Redesigning a nanobody against a bacterial tRNA CCA-pyrophosphorylase

The target, a bacterial tRNA CCA-pyrophosphorylase or possibly one domain of it: MAGHQLLGLGKRDEFLHGLCTPGVRGDGLSVMLWPQPEPTVEDTMTPAGAAPTQICGLSLDDFLVRMEEFHGHASPGVTMGGFMVDAAWRQLGDAPYLNAAVETVVCLPDAVQMLTPCTLGNGFLQVLDWGKFALTLYDRKSLQGARAWLDVSRLEDYPLVANWYLRRPENQAVEKDEVVRAILAGGHGLVRVRPVRMRAGLKDQDKVPTTACPACGEYHPQRQGTLCPACAGQAYYDL

The starting nanobody, numbered sequentially along its chain: EVQLVESGGGVVQPGGSLRLSCVASRISVRNSLIAWYRQTPGNQRDWLATIFFDGWTSYADSVKGRFTVSRDNAKNTVYLQMNSLRPEDTALYYCRDGLRGYWGQGTLVTVSS

Every structure here, and the effect of every substitution, is inferred by computation rather than measured.

Round 1 makes Y59F/G98Y, in the binder's CDR2 and CDR3. The starting design has no reliable pose, so neither old residue has an assignable contact. Judged against the start, the pair confers greatly improved predicted binding and becomes the parent sequence. Tyr98 packs against the target's Cys56, Gly57, Asp86 and Arg90 and hydrogen bonds to Asp86, while Phe59 only grazes target Asp62. A ring filling space that glycine left empty is the likelier contributor, though the two substitutions are not separated.

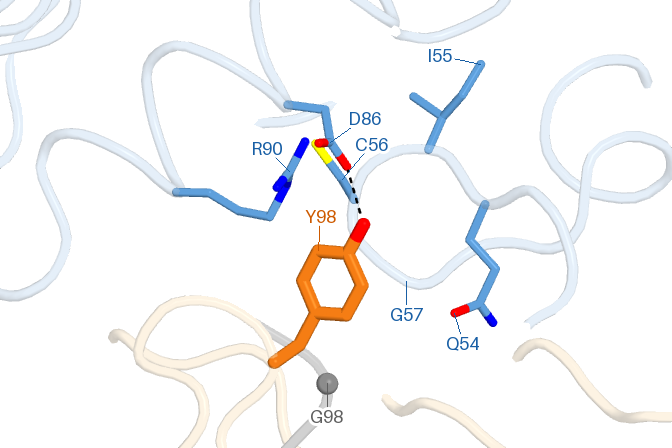
G98Y near target Cys56, Gly57, Asp86 and Arg90, with the old side chain gray, the new one orange and target residues blue. Here and below, any dashes link polar atoms that lie close in one sampled model; the text follows the consensus of the predictions, so the two can differ.

Round 2 tries Y98S/L99I, replacing that tyrosine and the neighboring leucine, which rests on the target's Trp89 and Arg90. Predicted binding under the pair is severely impaired. The binder adopts a different pose, with Ser98 making only a backbone hydrogen bond to target Arg90 and Ile99 lying against target Cys56 and Trp89. Serine keeps a hydroxyl but lacks tyrosine's reach and flat surface, which may account for much of the loss.

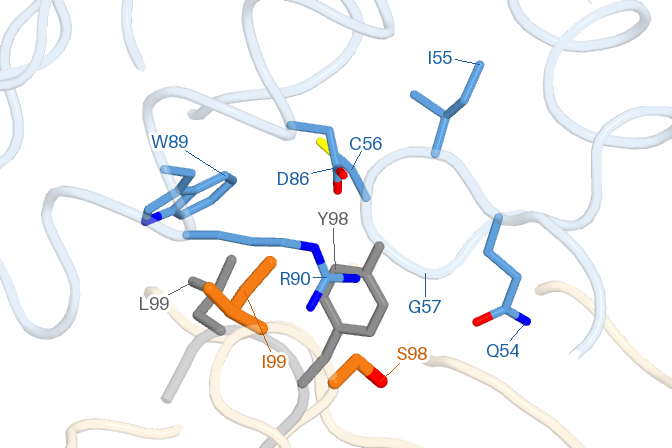
Y98S/L99I with target Cys56, Asp86, Trp89 and Arg90.

Round 3 combines W56F/Y98D. Besides Tyr98, this alters CDR2's Trp56, which lies against the target's Leu58, Asp62, Val65 and Arg66 and hydrogen bonds to Glu69. From what the model says, the pair likely diminishes binding sharply, and no dependable pose emerges. Phenylalanine lacks the ring nitrogen that can donate a hydrogen bond, and aspartate would bring a negative charge near target Asp86. Either could be responsible.

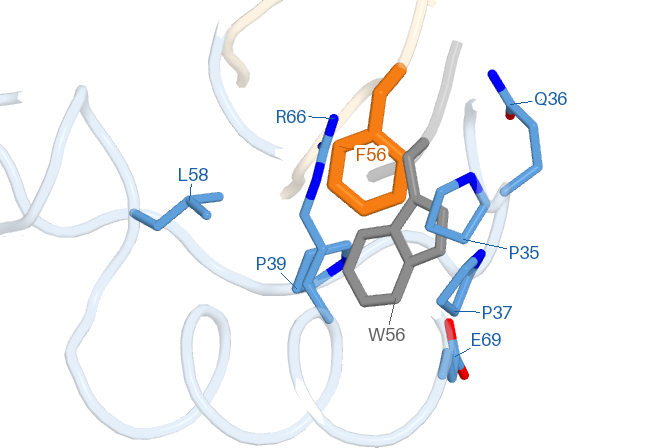
W56F with target Leu58, Arg66 and Glu69.

Round 4 examines T50N. In CDR2, Thr50 sits against target Gly57 and hydrogen bonds to its backbone. Predicted binding is greatly diminished by the substitution. Asn50 keeps the bond, and binder Asn31 gains one to the backbone of target Pro96, but the pose shifts. Framework Trp47 leaves the target's Gln54 and Ser59, and binder Trp56 leaves Arg66. Threonine's compact, branched shape appears to matter as well as its hydrogen bond.

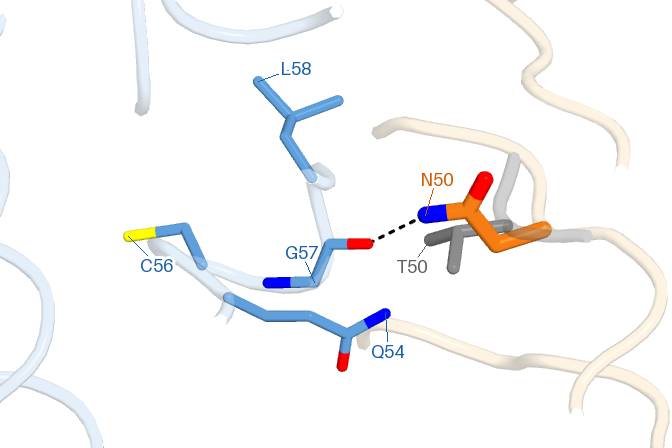
T50N with target Gln54, Cys56, Gly57 and Leu58.

Round 5 introduces F53R/G101F. CDR2's Phe53 covers the target's Leu115, Thr116 and Pro117, and CDR3's Gly101 forms a backbone-to-backbone hydrogen bond with target Asp43. Relative to the parent sequence, the pair confers much weaker predicted binding, with no reliable pose. Arginine would put a charge on a largely nonpolar patch, while a bulky ring at 101 might obstruct the close backbone approach that glycine allows.

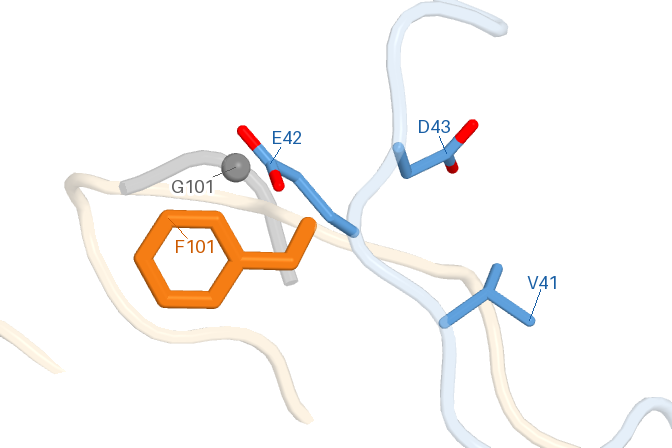
G101F, overlaid on the parent's pose, with target Val41, Glu42 and Asp43.

Round 6 makes F59H, at the CDR2 residue that just brushes target Asp62. Predicted binding under F59H is essentially preserved, and the parent sequence stays as it is. The pose shifts, but His59 touches Asp62 as lightly as phenylalanine did. A ring here seems to contribute little, whether polar or not.

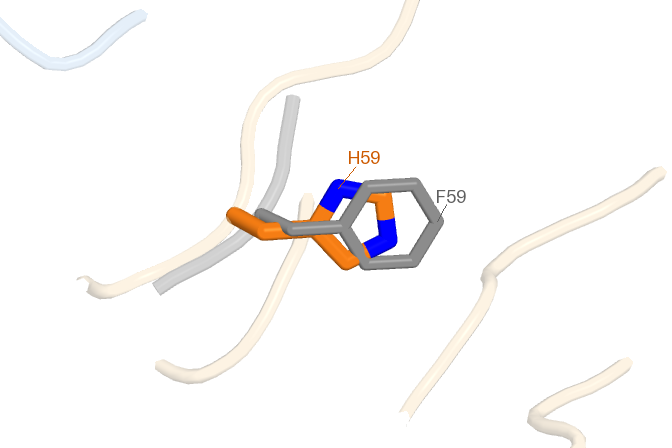
F59H, with no target residue near enough to be drawn.

Round 7 tests Y98W/R100S in CDR3. Tyr98 is the hydrogen bond partner of target Asp86, while Arg100 lies along the target's Gly93 and Asp94 and forms a salt bridge with Asp94. The model suggests that the pair likely weakens binding a great deal. Trp98 keeps tyrosine's packing partners and adds target Trp89, but loses the bond to Asp86. Ser100 hardly reaches the target, and in the shifted pose binder Ser58 loses its bond to the backbone of target Ser59. Extra aromatic surface apparently cannot make up for these polar losses.

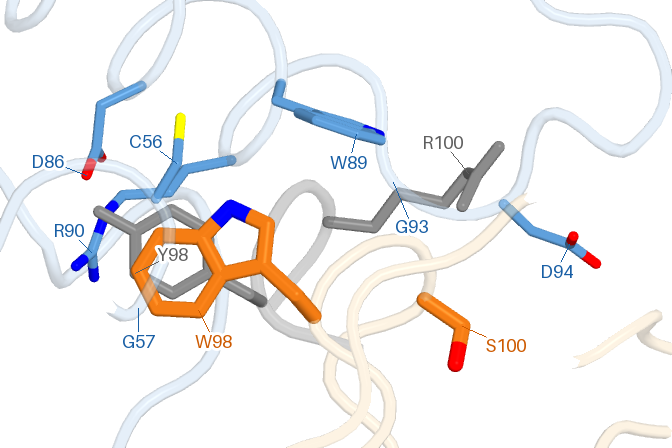
Y98W/R100S with target Asp86, Trp89, Arg90, Gly93 and Asp94.

Round 8 examines T50R, again replacing the threonine held against target Gly57. Predicted binding is heavily reduced by it, and the binder finds no convincing placement. Together with the asparagine result, this suggests that a site so close to the target's backbone has little room for anything longer than threonine.

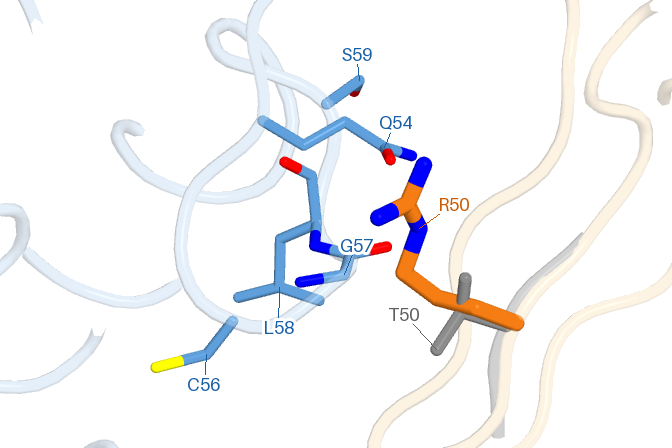
T50R, overlaid on the parent's pose, with target Cys56, Gly57, Leu58 and Ser59.

Round 9 makes F52G, removing a CDR2 ring that touches the target's Cys56, Leu58, Arg66 and Leu115. Compared with the parent sequence, F52G confers no clear change in predicted binding, and it is not carried forward. Gly52 has no steady contact, the pose shifts, and binder Trp56 loses its hold on target Asp62, Val65 and Glu69. The contacts do not explain why this costs so little, but the ring appears dispensable.

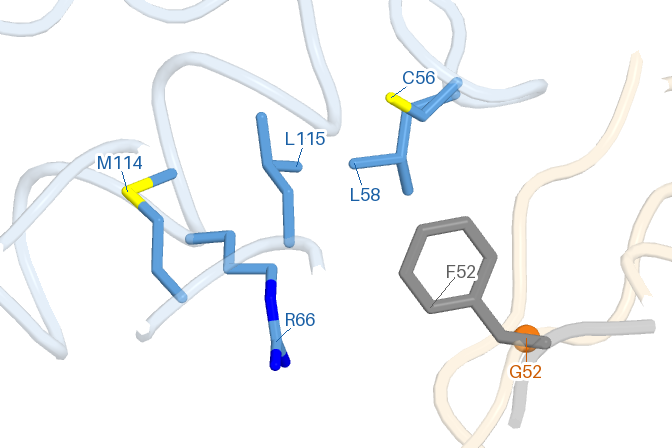
F52G with target Cys56, Leu58, Arg66 and Leu115.

Round 10 pairs Y98D/L99I, at the CDR3 residues that together cover the target's Asp86, Trp89 and Arg90. Predicted binding under the pair is badly impaired, and no reliable pose remains. The same isoleucine still allowed a pose alongside Ser98, so aspartate may be the more disruptive replacement, perhaps because it repels target Asp86.

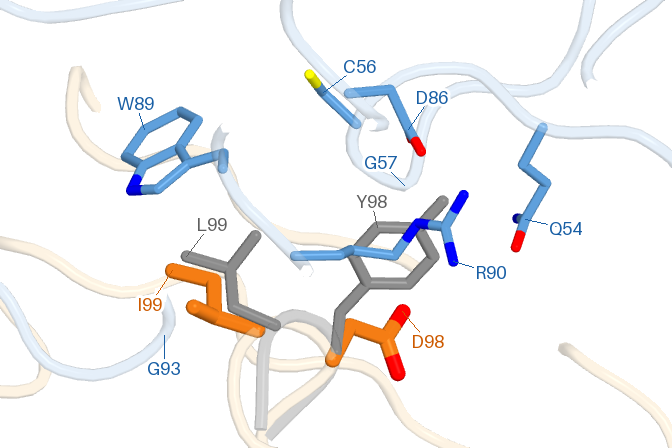
Y98D/L99I, overlaid on the parent's pose, with target Asp86, Trp89 and Arg90.

Round 11 tries Y98E/G101P, changing the tyrosine bonded to target Asp86 and the glycine bonded to the backbone of target Asp43. According to the model, the pair likely diminishes binding severely, leaving the binder without a settled position. Glutamate again offers an acid where a ring sat, and proline restricts the backbone and has no amide hydrogen to donate. Their shares cannot be told apart.

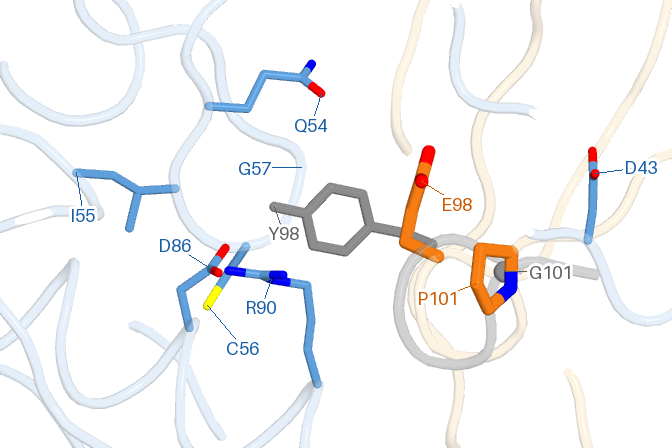
Y98E/G101P, overlaid on the parent's pose, with target Asp43, Cys56, Asp86 and Arg90.

Round 12 examines S58E. The binder's Ser58, in CDR2, nestles against the target's Leu58 and Asp62 and hydrogen bonds to both Asp62 and the backbone of target Ser59. Predicted binding is greatly diminished by the substitution, with no trustworthy pose. Glutamate probably brings too much bulk and a repelling charge to a spot where a small hydroxyl can donate a bond to the target's acid.

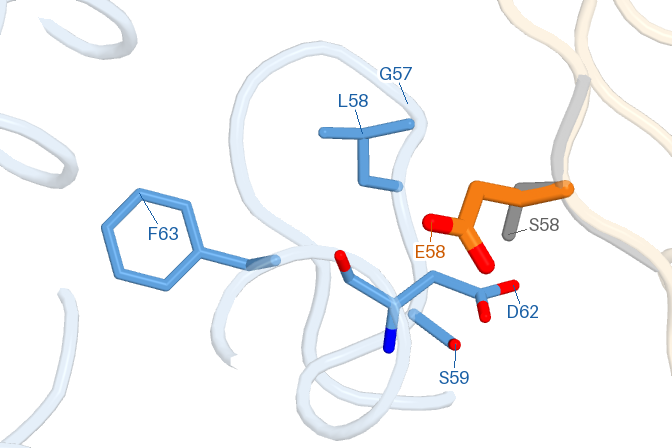
S58E, overlaid on the parent's pose, with target Leu58, Ser59 and Asp62.

Round 13 introduces N31M/F59G. CDR1's Asn31 only skims target Pro96, much as Phe59 skims target Asp62. Judged against the parent sequence, the pair confers improved predicted binding, and both substitutions are carried forward. In a shifted pose, Met31 packs on target Pro117, the backbone of Gly59 hydrogen bonds to Asp62, and binder Lys64 gains a salt bridge with the same aspartate. Methionine suits proline's nonpolar ring, and removing the side chain at 59 may let the backbone approach more closely, but neither is tested alone.

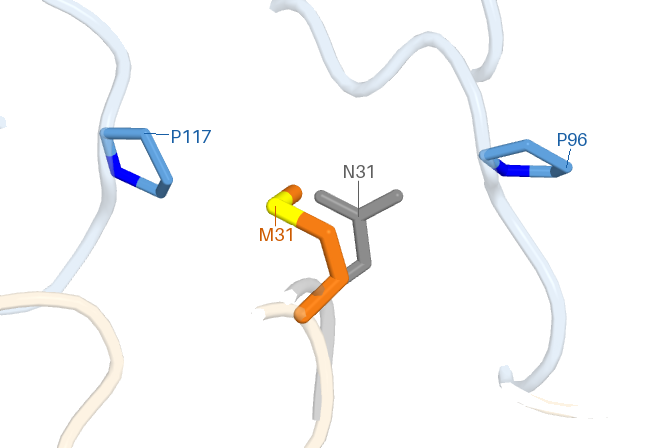
N31M with target Pro96 and Pro117.

Round 14 makes D54P in this new parent sequence, where CDR2's Asp54 forms a salt bridge with target Arg66. Predicted binding under D54P is strongly impaired. Pro54 makes no lasting contact and the pose shifts, taking binder Leu33 off target Trp89 and binder Phe52 off target Cys56 and Arg66. New contacts, from binder Trp56 to target Met114 and binder Ser58 to target Ser59, do not compensate. The lost charge pair and a stiffer loop are both plausible causes.

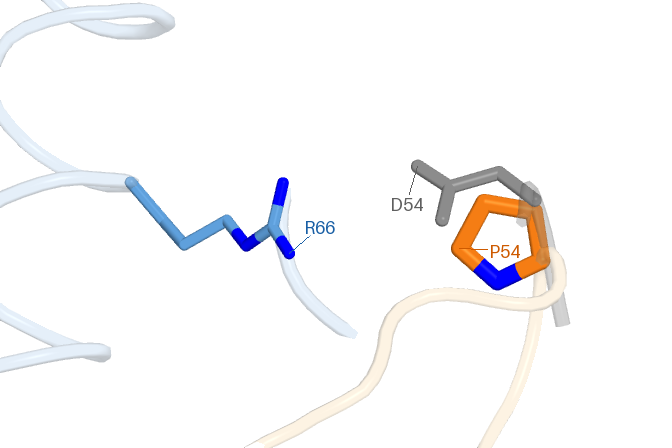
D54P with target Arg66.

Round 15 tests F52L, returning to the ring that lies among the target's Cys56, Leu58, Arg66 and Leu115. From what the model says, F52L likely enhances binding, and it joins the parent sequence. The binder takes a different pose, in which Leu52 touches only Leu58 and Arg66. Since glycine here was roughly neutral, the ring's packing may be offset by some crowding, whereas leucine could supply nonpolar contact with an easier fit.

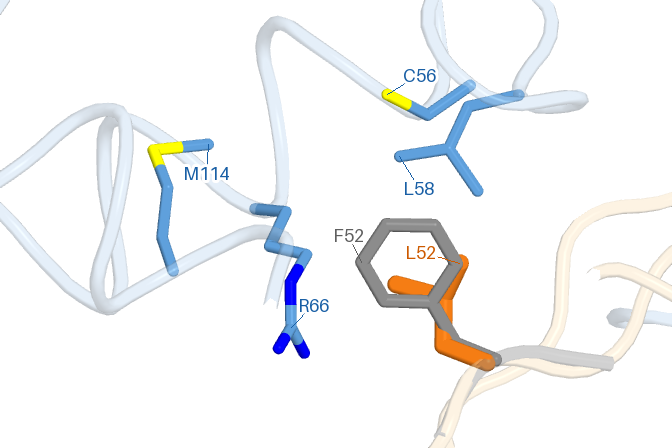
F52L, with the previous binder overlaid on the new pose, among target Cys56, Leu58, Arg66 and Met114.

Round 16 examines G55Y/L99K. CDR2's Gly55 has no steady contact with the target, while Leu99 rests on its Trp89 and Arg90. Predicted binding is sharply diminished by the pair, and no reliable pose is found. Lysine would set a positive charge beside Arg90 in place of a nonpolar contact. The glycine may also be needed for the turn of its loop, so either substitution could be at fault.

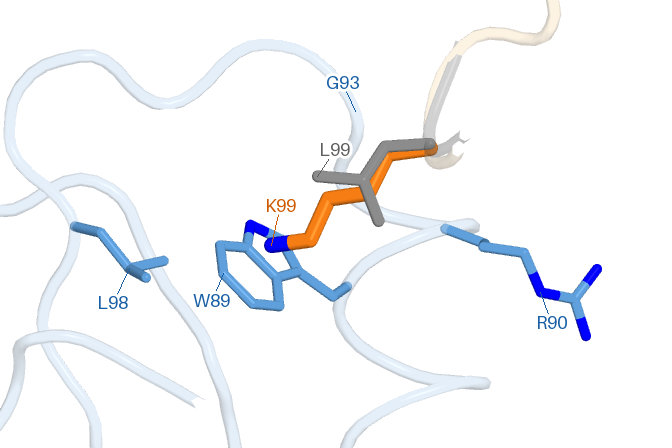
L99K, overlaid on the parent's pose, with target Trp89, Arg90, Gly93 and Leu98.

Round 17 makes T57S, at a CDR2 threonine with no consistent target contact. Measured only by prediction against the parent sequence, T57S confers no appreciable change in binding, and it is not kept. The pose shifts, but Ser57 likewise stays clear of the target, so the missing methyl group probably has little role at the interface.

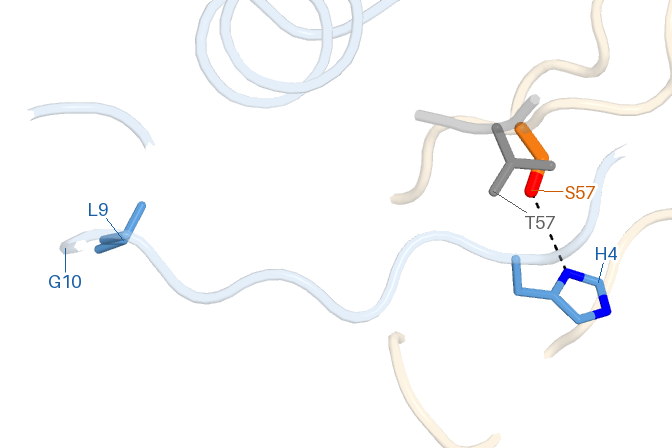
T57S with target His4, Leu9 and Gly10.

The best design overall comes from round 15 and differs from the start by N31M/F52L/Y59G/G98Y. Its interface is confidently modelled, and its predicted binding is far better than that of the starting nanobody.

Its sequence is: EVQLVESGGGVVQPGGSLRLSCVASRISVRMSLIAWYRQTPGNQRDWLATILFDGWTSGADSVKGRFTVSRDNAKNTVYLQMNSLRPEDTALYYCRDYLRGYWGQGTLVTVSS

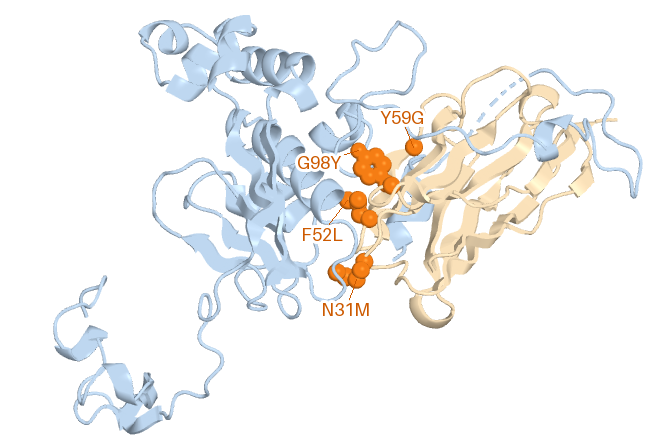
The whole final complex, with the target pale blue, the binder pale orange and the side chains that differ from the start as orange spheres.

Against this target, the predictions favor an interface carried by CDR2 and CDR3. In CDR3, they favor tyrosine at 98 to pack on the target and bond to its Asp86, leucine at 99 against its Trp89 and Arg90, and arginine at 100 to pair with its Asp94. These positions were only changed in pairs, so their individual weights are uncertain.

In CDR2, the clearest preferences are for compact Thr50 against target Gly57, acidic Asp54 opposite target Arg66, small Ser58 bonding to target Asp62, and a medium nonpolar side chain, leucine, at 52. Paired substitutions also support keeping Phe53 on the target's Leu115 to Pro117 patch and Trp56 bonded to its Glu69, and adopting Gly59 together with Met31 in CDR1. The binder's Leu33 and Trp47 add packing but were never varied, while position 57 tolerates serine.

The predictions argue against acids at binder positions 58 and 98, which face target aspartates, against longer side chains at 50, and against proline at 54. With less certainty, they also discourage positive charges at 53 and 99 and replacing the glycines at 55 and 101.